Side-chain requirements for a minibinder against a transposase domain protein

The site posed a problem of mixed chemistry: its largely helical surface interspersed leucine, isoleucine, methionine and tyrosine with charged and polar groups. A binder had to cover the nonpolar patches without stranding polar atoms away from water. The target was an IS116/IS110/IS902 transposase C-terminal domain-containing protein from unclassified Methylococcaceae.

Target sequence: MRKRIKQIDKEQENLMALSMKLIKANTEYLNAYENITSIKGLGQKSGIVLLYLFLRYPNASRQQITALTGLDPVQRESGTSLKHKTRMSKQGISLVRGLLYMPILSTVQHNDEMKRFYERLVESGKVKMSAQIAVMRKVVLLAHSLYKNNEKYDETKYLNFI

Starting design, a 68-residue minibinder: DEEEEEEIFKDLIDFLKENGKPDEAKKLEKKFEKAKKIKNPSERKMDILLVLRSAQLAVLKIIIAFLK

Modelled complex:
């Protein structure tokens, strides 16, 4: 069983390497990929999946990107409550939950701004899972902004959004 | 947790169905349902993980085909 999982993970690595060859052969893809992966701590798998998402939905607004990712958890608010635990919307694109959840957790560990954002949410009373989902949404929206604006991540510019 | 894993799996299956892989989605759904019925918790967890990784691989193949 563990040997079969390792084999599948190796196949995923081979697909990532092939994806990078295709990206490097296309100047538009490479530029967009480099903008997306300029986010400190965001890895190759995350960059490839996000590049695909943005290329597939080239006219998506920020609101549409949030909806497509399925990362808009149901929240309890003062004076208004929904009885559900936080959960990802099924109406979004499952790529972020299915492929990016674990890689984006690694981004939190290796990006001080995302780590501070996560810690602030937990300190304010958010459940750990809900805080991780909120960071994931922030990373996706940031990557989308860098993609649309043809910009690199600038740590000083984004410190004030947390 | 098994509820979260099942939600992730369903999202991956929906993606496969929407992107021209309904037969592979059906095959994976059968494997997932079989894995859920395993009594031994350690064996069940590993079989669910195997099916999840297989679904993720199938989705990644669609992504790379798009880039071609």
């Amino acid at each position: 069983m563990r040997k079969r999982i390792k084999q599948i993970d190796k196949e995923q690595e081979n697909l990532m390497a092939l994806s990078m060859k295709l990206i490097k052969a296309n100047t538009e893809y490479l530029n967009a990929y480099e903008n997306i992966t300029s986010i400190k701590g965001l890895g190759q798998k995350s960059g490839i999946v996000l590049l695909y998402l943005f290329l597939r939905y080239p006219n998506a607004s920020r609101q549409q990107i949030t909806a497509l990712t399925g990362l808009d958890p149901v929240q309890r608010e003062s004076g208004t409550s929904l009885k559900h635990k936080t959960r990802m919307s099924k109406q979004g694109i499952s790529l972020v939950r299915g492929l990016l959840y674990m890689p984006i957790l690694s981004t939190v560990q290796h990006n001080d701004e995302m780590k501070r954002f996560y810690e602030r949410l937990v300190e304010s009373g958010k459940v750990k899972m809900s805080a991780q989902i909120a960071v994931m949404r922030k990373v996706v929206l940031l990557a989308h902004s860098l993609y649309k604006n043809n910009e690199k991540y600038d740590e000083t510019k984004y410190l004030n959004f947390i | 947790d098994e509820e979260e894993e099942e939600e992730i799996f369903k999202d991956l299956i929906d993606f496969l169905k929407e992107n021209g892989k309904p037969d592979e989605a059906k095959k994976l759904e059968k494997k997932f349902e079989k894995a859920k019925k395993i009594k031994n918790p350690s064996e069940r967890k590993m079989d669910i993980l195997l099916v999840l990784r297989s679904a993720q691989l199938a989705v990644l193949k669609i992504i790379i085909a798009f880039l071609k």

All structures and outcomes were computed, and no affinity measurement supports any statement about binding. Each mutant was made from, and compared with, the best design so far, termed the incumbent. Residues belong to the binder unless marked as the target's.

The first mutant, L57E/L67E, altered helix 3, where L57 lay against target I8, E11, Q12 and L15, and L67 against target I23 and Y29. It was expected to be a far weaker binder. No reliable bound arrangement emerged, plausibly because burying carboxylates among nonpolar groups is costly, although neither edit was tested alone.

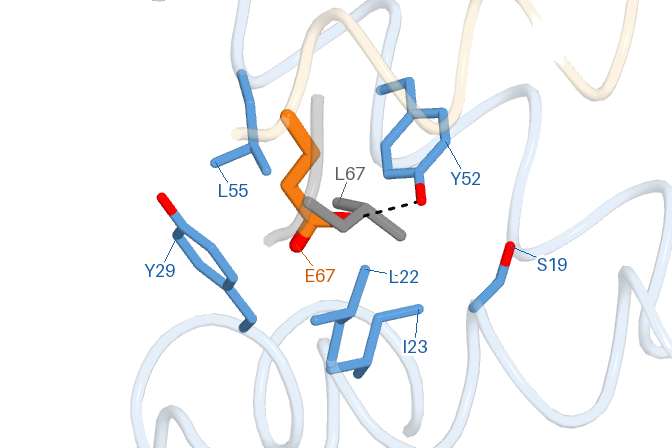
L67E near target I23 and Y29, with the old side chain gray, the new one orange and target residues blue. Each close-up shows one of several predicted models, with close polar atoms joined by dashes; the text goes by what most predictions agree on, which may be fewer bonds.

D11T/Q56F replaced a helix 1 salt bridge to target R97 and a helix 3 hydrogen bond to the target G98 backbone. Expected binding was essentially unchanged. T11 made a backbone hydrogen bond with target S94, while F56 met target Q12, K45 and L99, perhaps offsetting the losses.

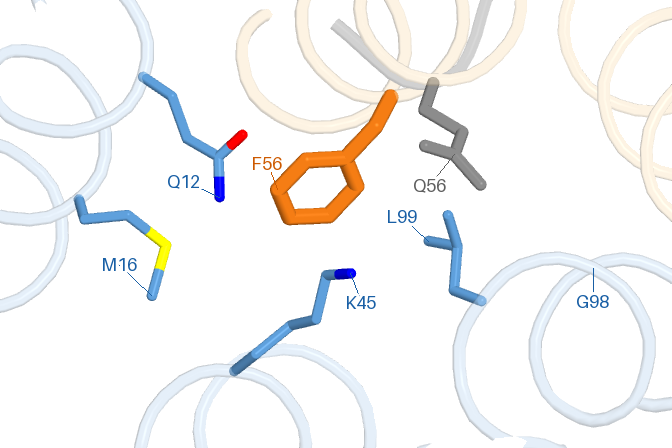
Q56F with target Q12, K45, G98 and L99.

In E7M/I8G, the original glutamate only grazed target R97, and the isoleucine covered target G98. The mutant was expected to bind about as well as the incumbent. M7 settled against target R97 while G8 nearly lost touch with target G98, so a gain may have cancelled a loss.

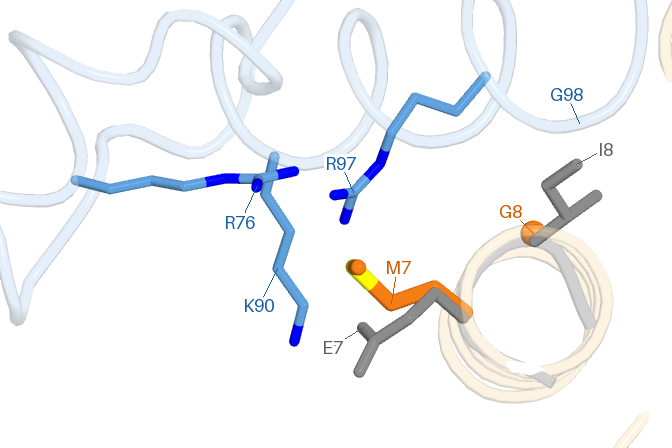
E7M/I8G beside target R97 and G98.

L49T/L57M changed a leucine resting on target I5 and another spanning target I8, E11, Q12 and L15. No appreciable difference in binding was predicted. T49 scarcely reached target I5, but M57 retained every partner except target I8, suggesting that a flexible nonpolar chain sufficed there.

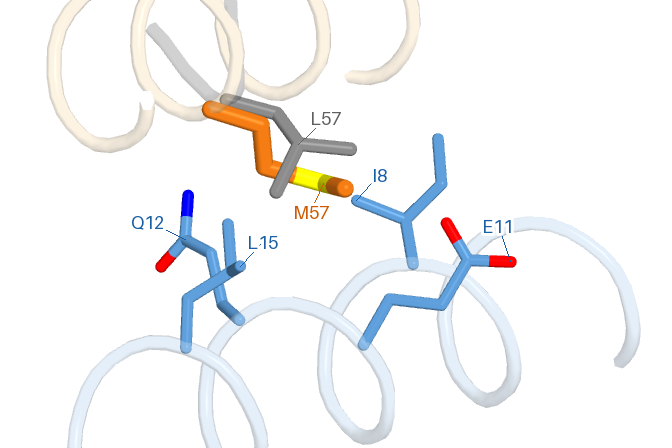
L57M among target I8, E11, Q12 and L15.

L12N/D47N placed amides where L12 had touched target G98 and D47 target M1. This mutant was expected to be a stronger binder and became the incumbent. N47 kept its contact, while N12 added a hydrogen bond to the target G98 backbone. Glycine leaves its backbone accessible, making that bond a plausible cause, but removing the charge at 47 may also have helped.

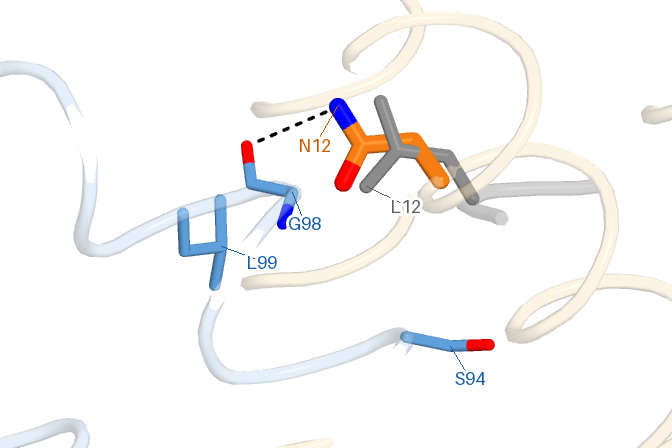
L12N near target S94, G98 and L99.

D11G removed a side chain that lay on target S94 and formed a salt bridge with target R97. Predicted binding stayed level. The glycine made only marginal contacts, implying that the bridge contributed little net energy, as is common for ion pairs exposed to water.

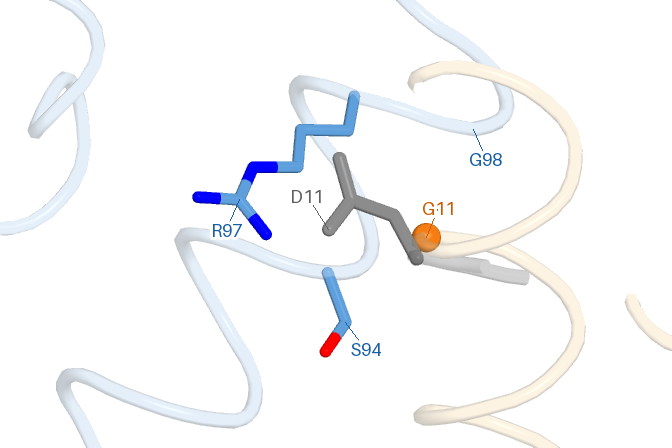
D11G beside target S94, R97 and G98.

M46E/I63V edited a methionine covering target M1, R2 and I5 and an isoleucine touching target Y52 and L95. The result was expected to be a comparable binder. E46 retained only target M1, and V63 only target Y52, so the surrendered contacts appeared dispensable.

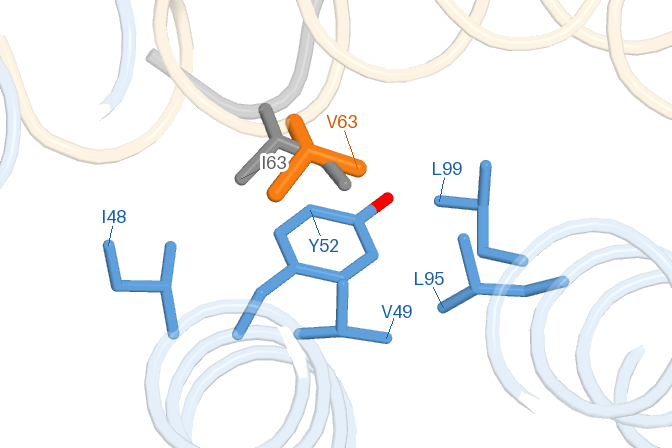
I63V near target Y52 and L95.

E7M was next made alone, replacing a glutamate that merely brushed target R97 and M129. A stronger binder was expected, and the edit was carried forward. M7 lay across target P73, R97 and Y101, and E3 gained contact with target M129. Methionine probably buried these ring and aliphatic surfaces better than glutamate could; earlier, I8G may have masked that benefit.

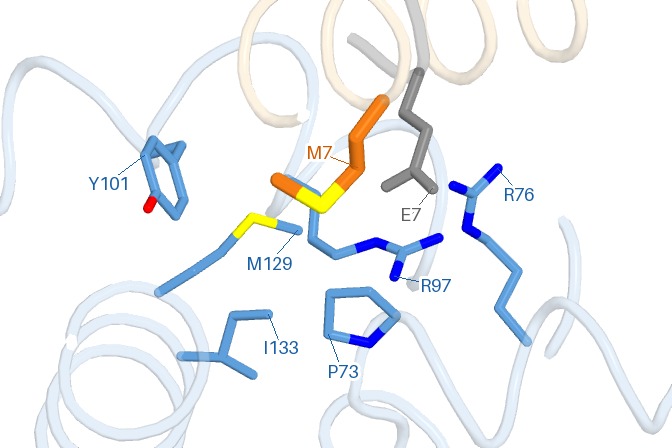
E7M with target P73, R97, Y101 and M129.

F66L exchanged the ring that met target Y52, L55 and R56 near the end of helix 3. The mutant was expected to be a weaker binder. L66 reached only target Y52, while F15 lost that tyrosine and L67 lost target Y29. The broad aromatic face seemingly supported neighbouring contacts as well as its own.

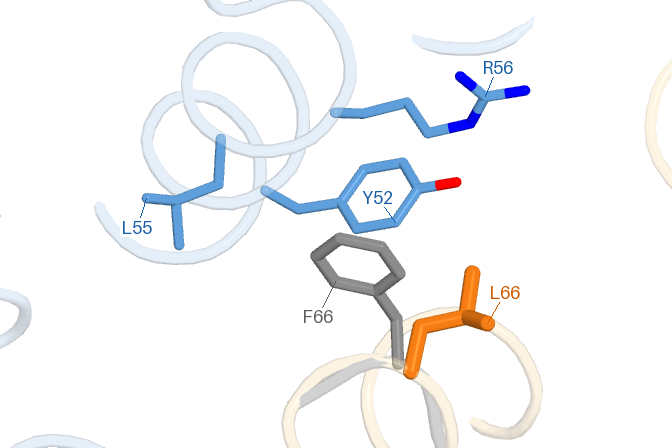
F66L facing target Y52, L55 and R56.

N12D/I63F altered the asparagine bonded to the target G98 backbone and the isoleucine on target Y52 and L95. The prediction was for a much weaker binder. F63 kept the same partners, but D12 hydrogen-bonded to target S94 instead, and helix 1 lost contacts with target R97 and M129. Aspartate cannot donate a side-chain hydrogen bond to a carbonyl, which may explain the shift, though crowding by F63 could also have contributed.

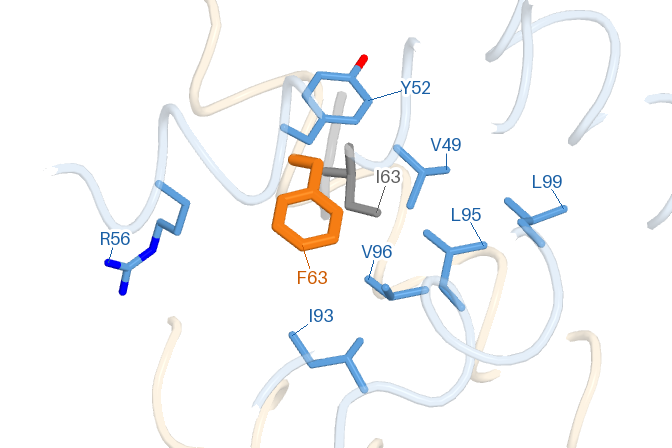
I63F near target Y52, L95 and L99.

L49N/L57M revisited the leucines on target I5 and on target I8, E11, Q12 and L15. Expected affinity hardly moved. N49 had no persistent partner, and M57 again gave up only target I8, reinforcing the inference that position 49 was peripheral.

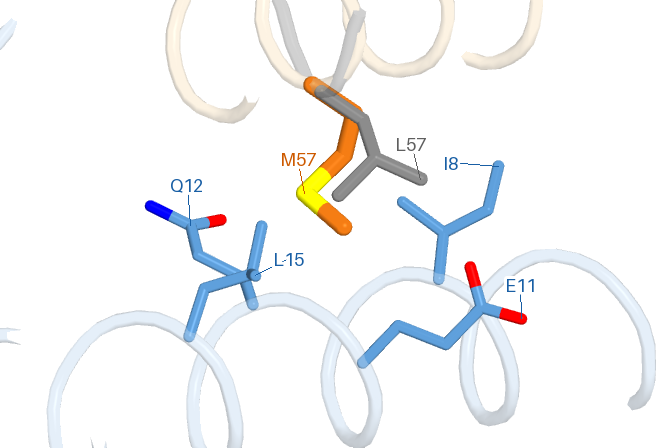
L57M alongside target E11, Q12 and L15.

R53K replaced an arginine that paired with target D9 and made a backbone hydrogen bond with target Q12. It was expected to be neither a stronger nor a weaker binder. K53 lost the hydrogen bond but kept the salt bridge and touched target I5, so either cation apparently served.

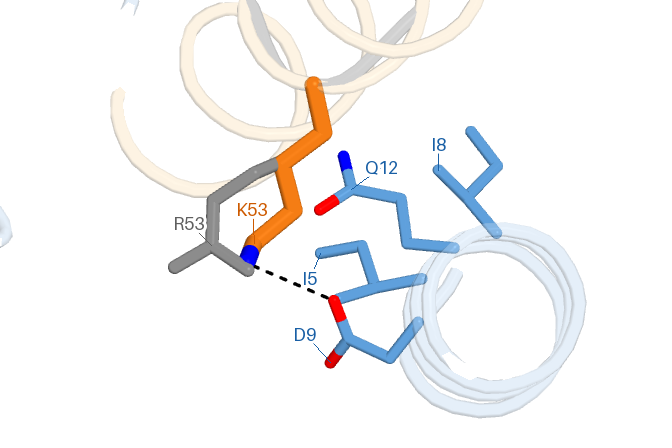
R53K with target I5, D9 and Q12.

E18D shortened a helix 1 residue that bridged to target K90 and leaned on target Q91. Binding was predicted to be much the same. D18 hardly reached either partner, suggesting that this ion pair also mattered little.

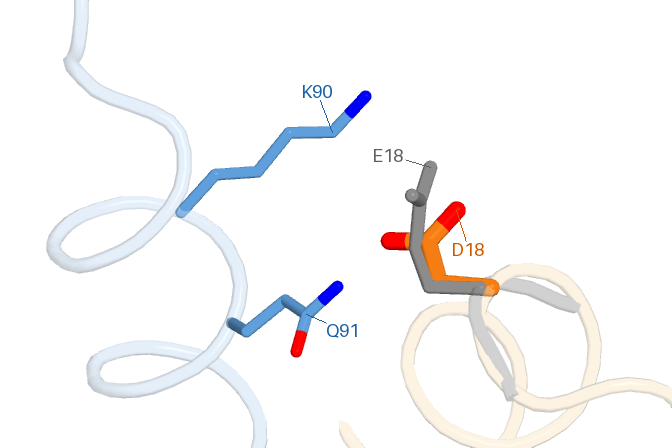
E18D beside target K90 and Q91.

I8F/L60A enlarged a residue seated on target G98, Y101 and M102 and truncated one touching target Q12, M16 and L99. A weaker binder was expected. F8 moved onto target R97 while keeping target Y101, which E4 and M7 lost, and A60 only skimmed target L15. Displacement by the ring, a cavity at 60, or both could have been responsible.

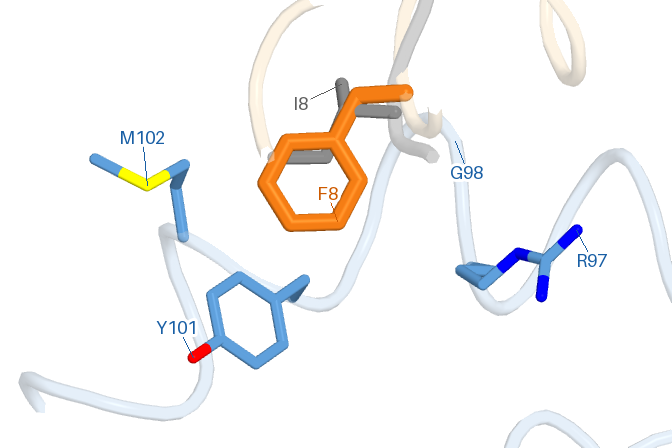
I8F near target R97, G98, Y101 and M102.

D11I/R53K changed the residues forming salt bridges with target R97 and D9, respectively. This combination was expected to be a far weaker binder. K53 kept its bridge and I11 rested on target R97, but M7 lost that arginine and Q56 lost its bond to target G98. Since R53K alone was neutral, suspicion fell on D11I. Glycine and threonine had been tolerated at 11, so nonpolar bulk was a likelier cause than lost charge.

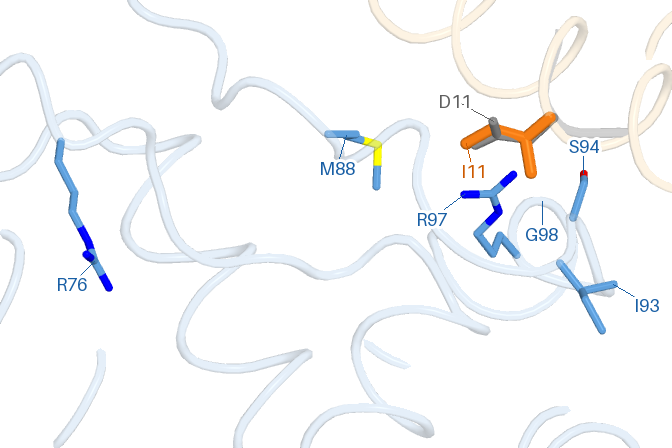
D11I next to target S94, R97 and G98.

I64K/L67F edited the end of helix 3, where I64 touched target L15 and L18, and L67 touched target L22 and Y29. The mutant was expected to be a stronger binder and replaced the incumbent. K64 lay along target L15 and L22, while F67 kept the leucine's partners and added target I23, I48, L51 and Y52. Better filling of this hydrophobic pocket was the likely reason, although the two edits were not separated.

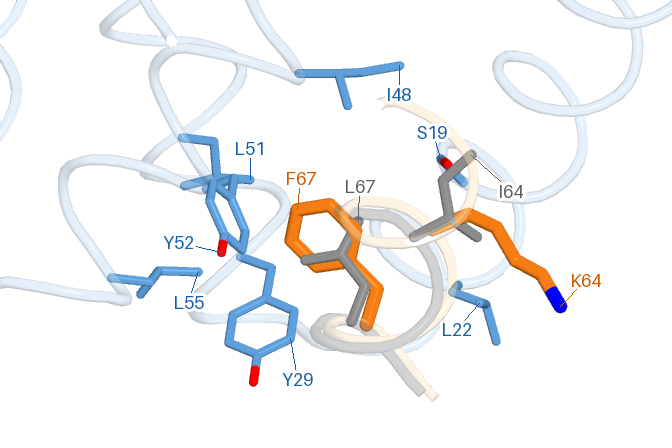
I64K/L67F with target L15's neighbours S19 and L22, and with target Y29, I48, L51 and Y52.

That mutant was the best overall. Carrying E7M/L12N/D47N/I64K/L67F, it had a confidently modelled interface and was expected to be a far stronger binder than the starting design.

Final sequence: DEEEEEMIFKDNIDFLKENGKPDEAKKLEKKFEKAKKIKNPSERKMNILLVLRSAQLAVLKIIKAFFK

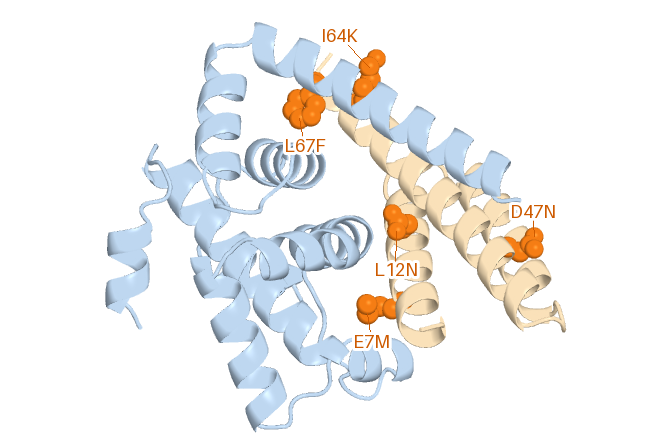
The final complex, with the target pale blue, the binder pale orange and side chains differing from the start as orange spheres.

The predictions favored two anchoring regions. On helix 1, they favored methionine at 7 against target P73, R97 and Y101, isoleucine at 8, and asparagine at 12 bonded to the target G98 backbone. On helix 3, they favored phenylalanine at 66 and 67 around target Y52 and the adjoining pocket, with leucine at 60 and leucine or methionine at 57. Support was clearest for M7 and F66, each tested singly. Positions 18, 46 and 49 accepted substitution, and 53 took either cation. The predictions argued against shrinking F66 or placing a bulky hydrophobe at 11 and, on the evidence of paired edits only, against L57E/L67E, N12D/I63F and I8F/L60A. Overall, they rewarded fitted nonpolar packing and backbone hydrogen bonding more than peripheral salt bridges.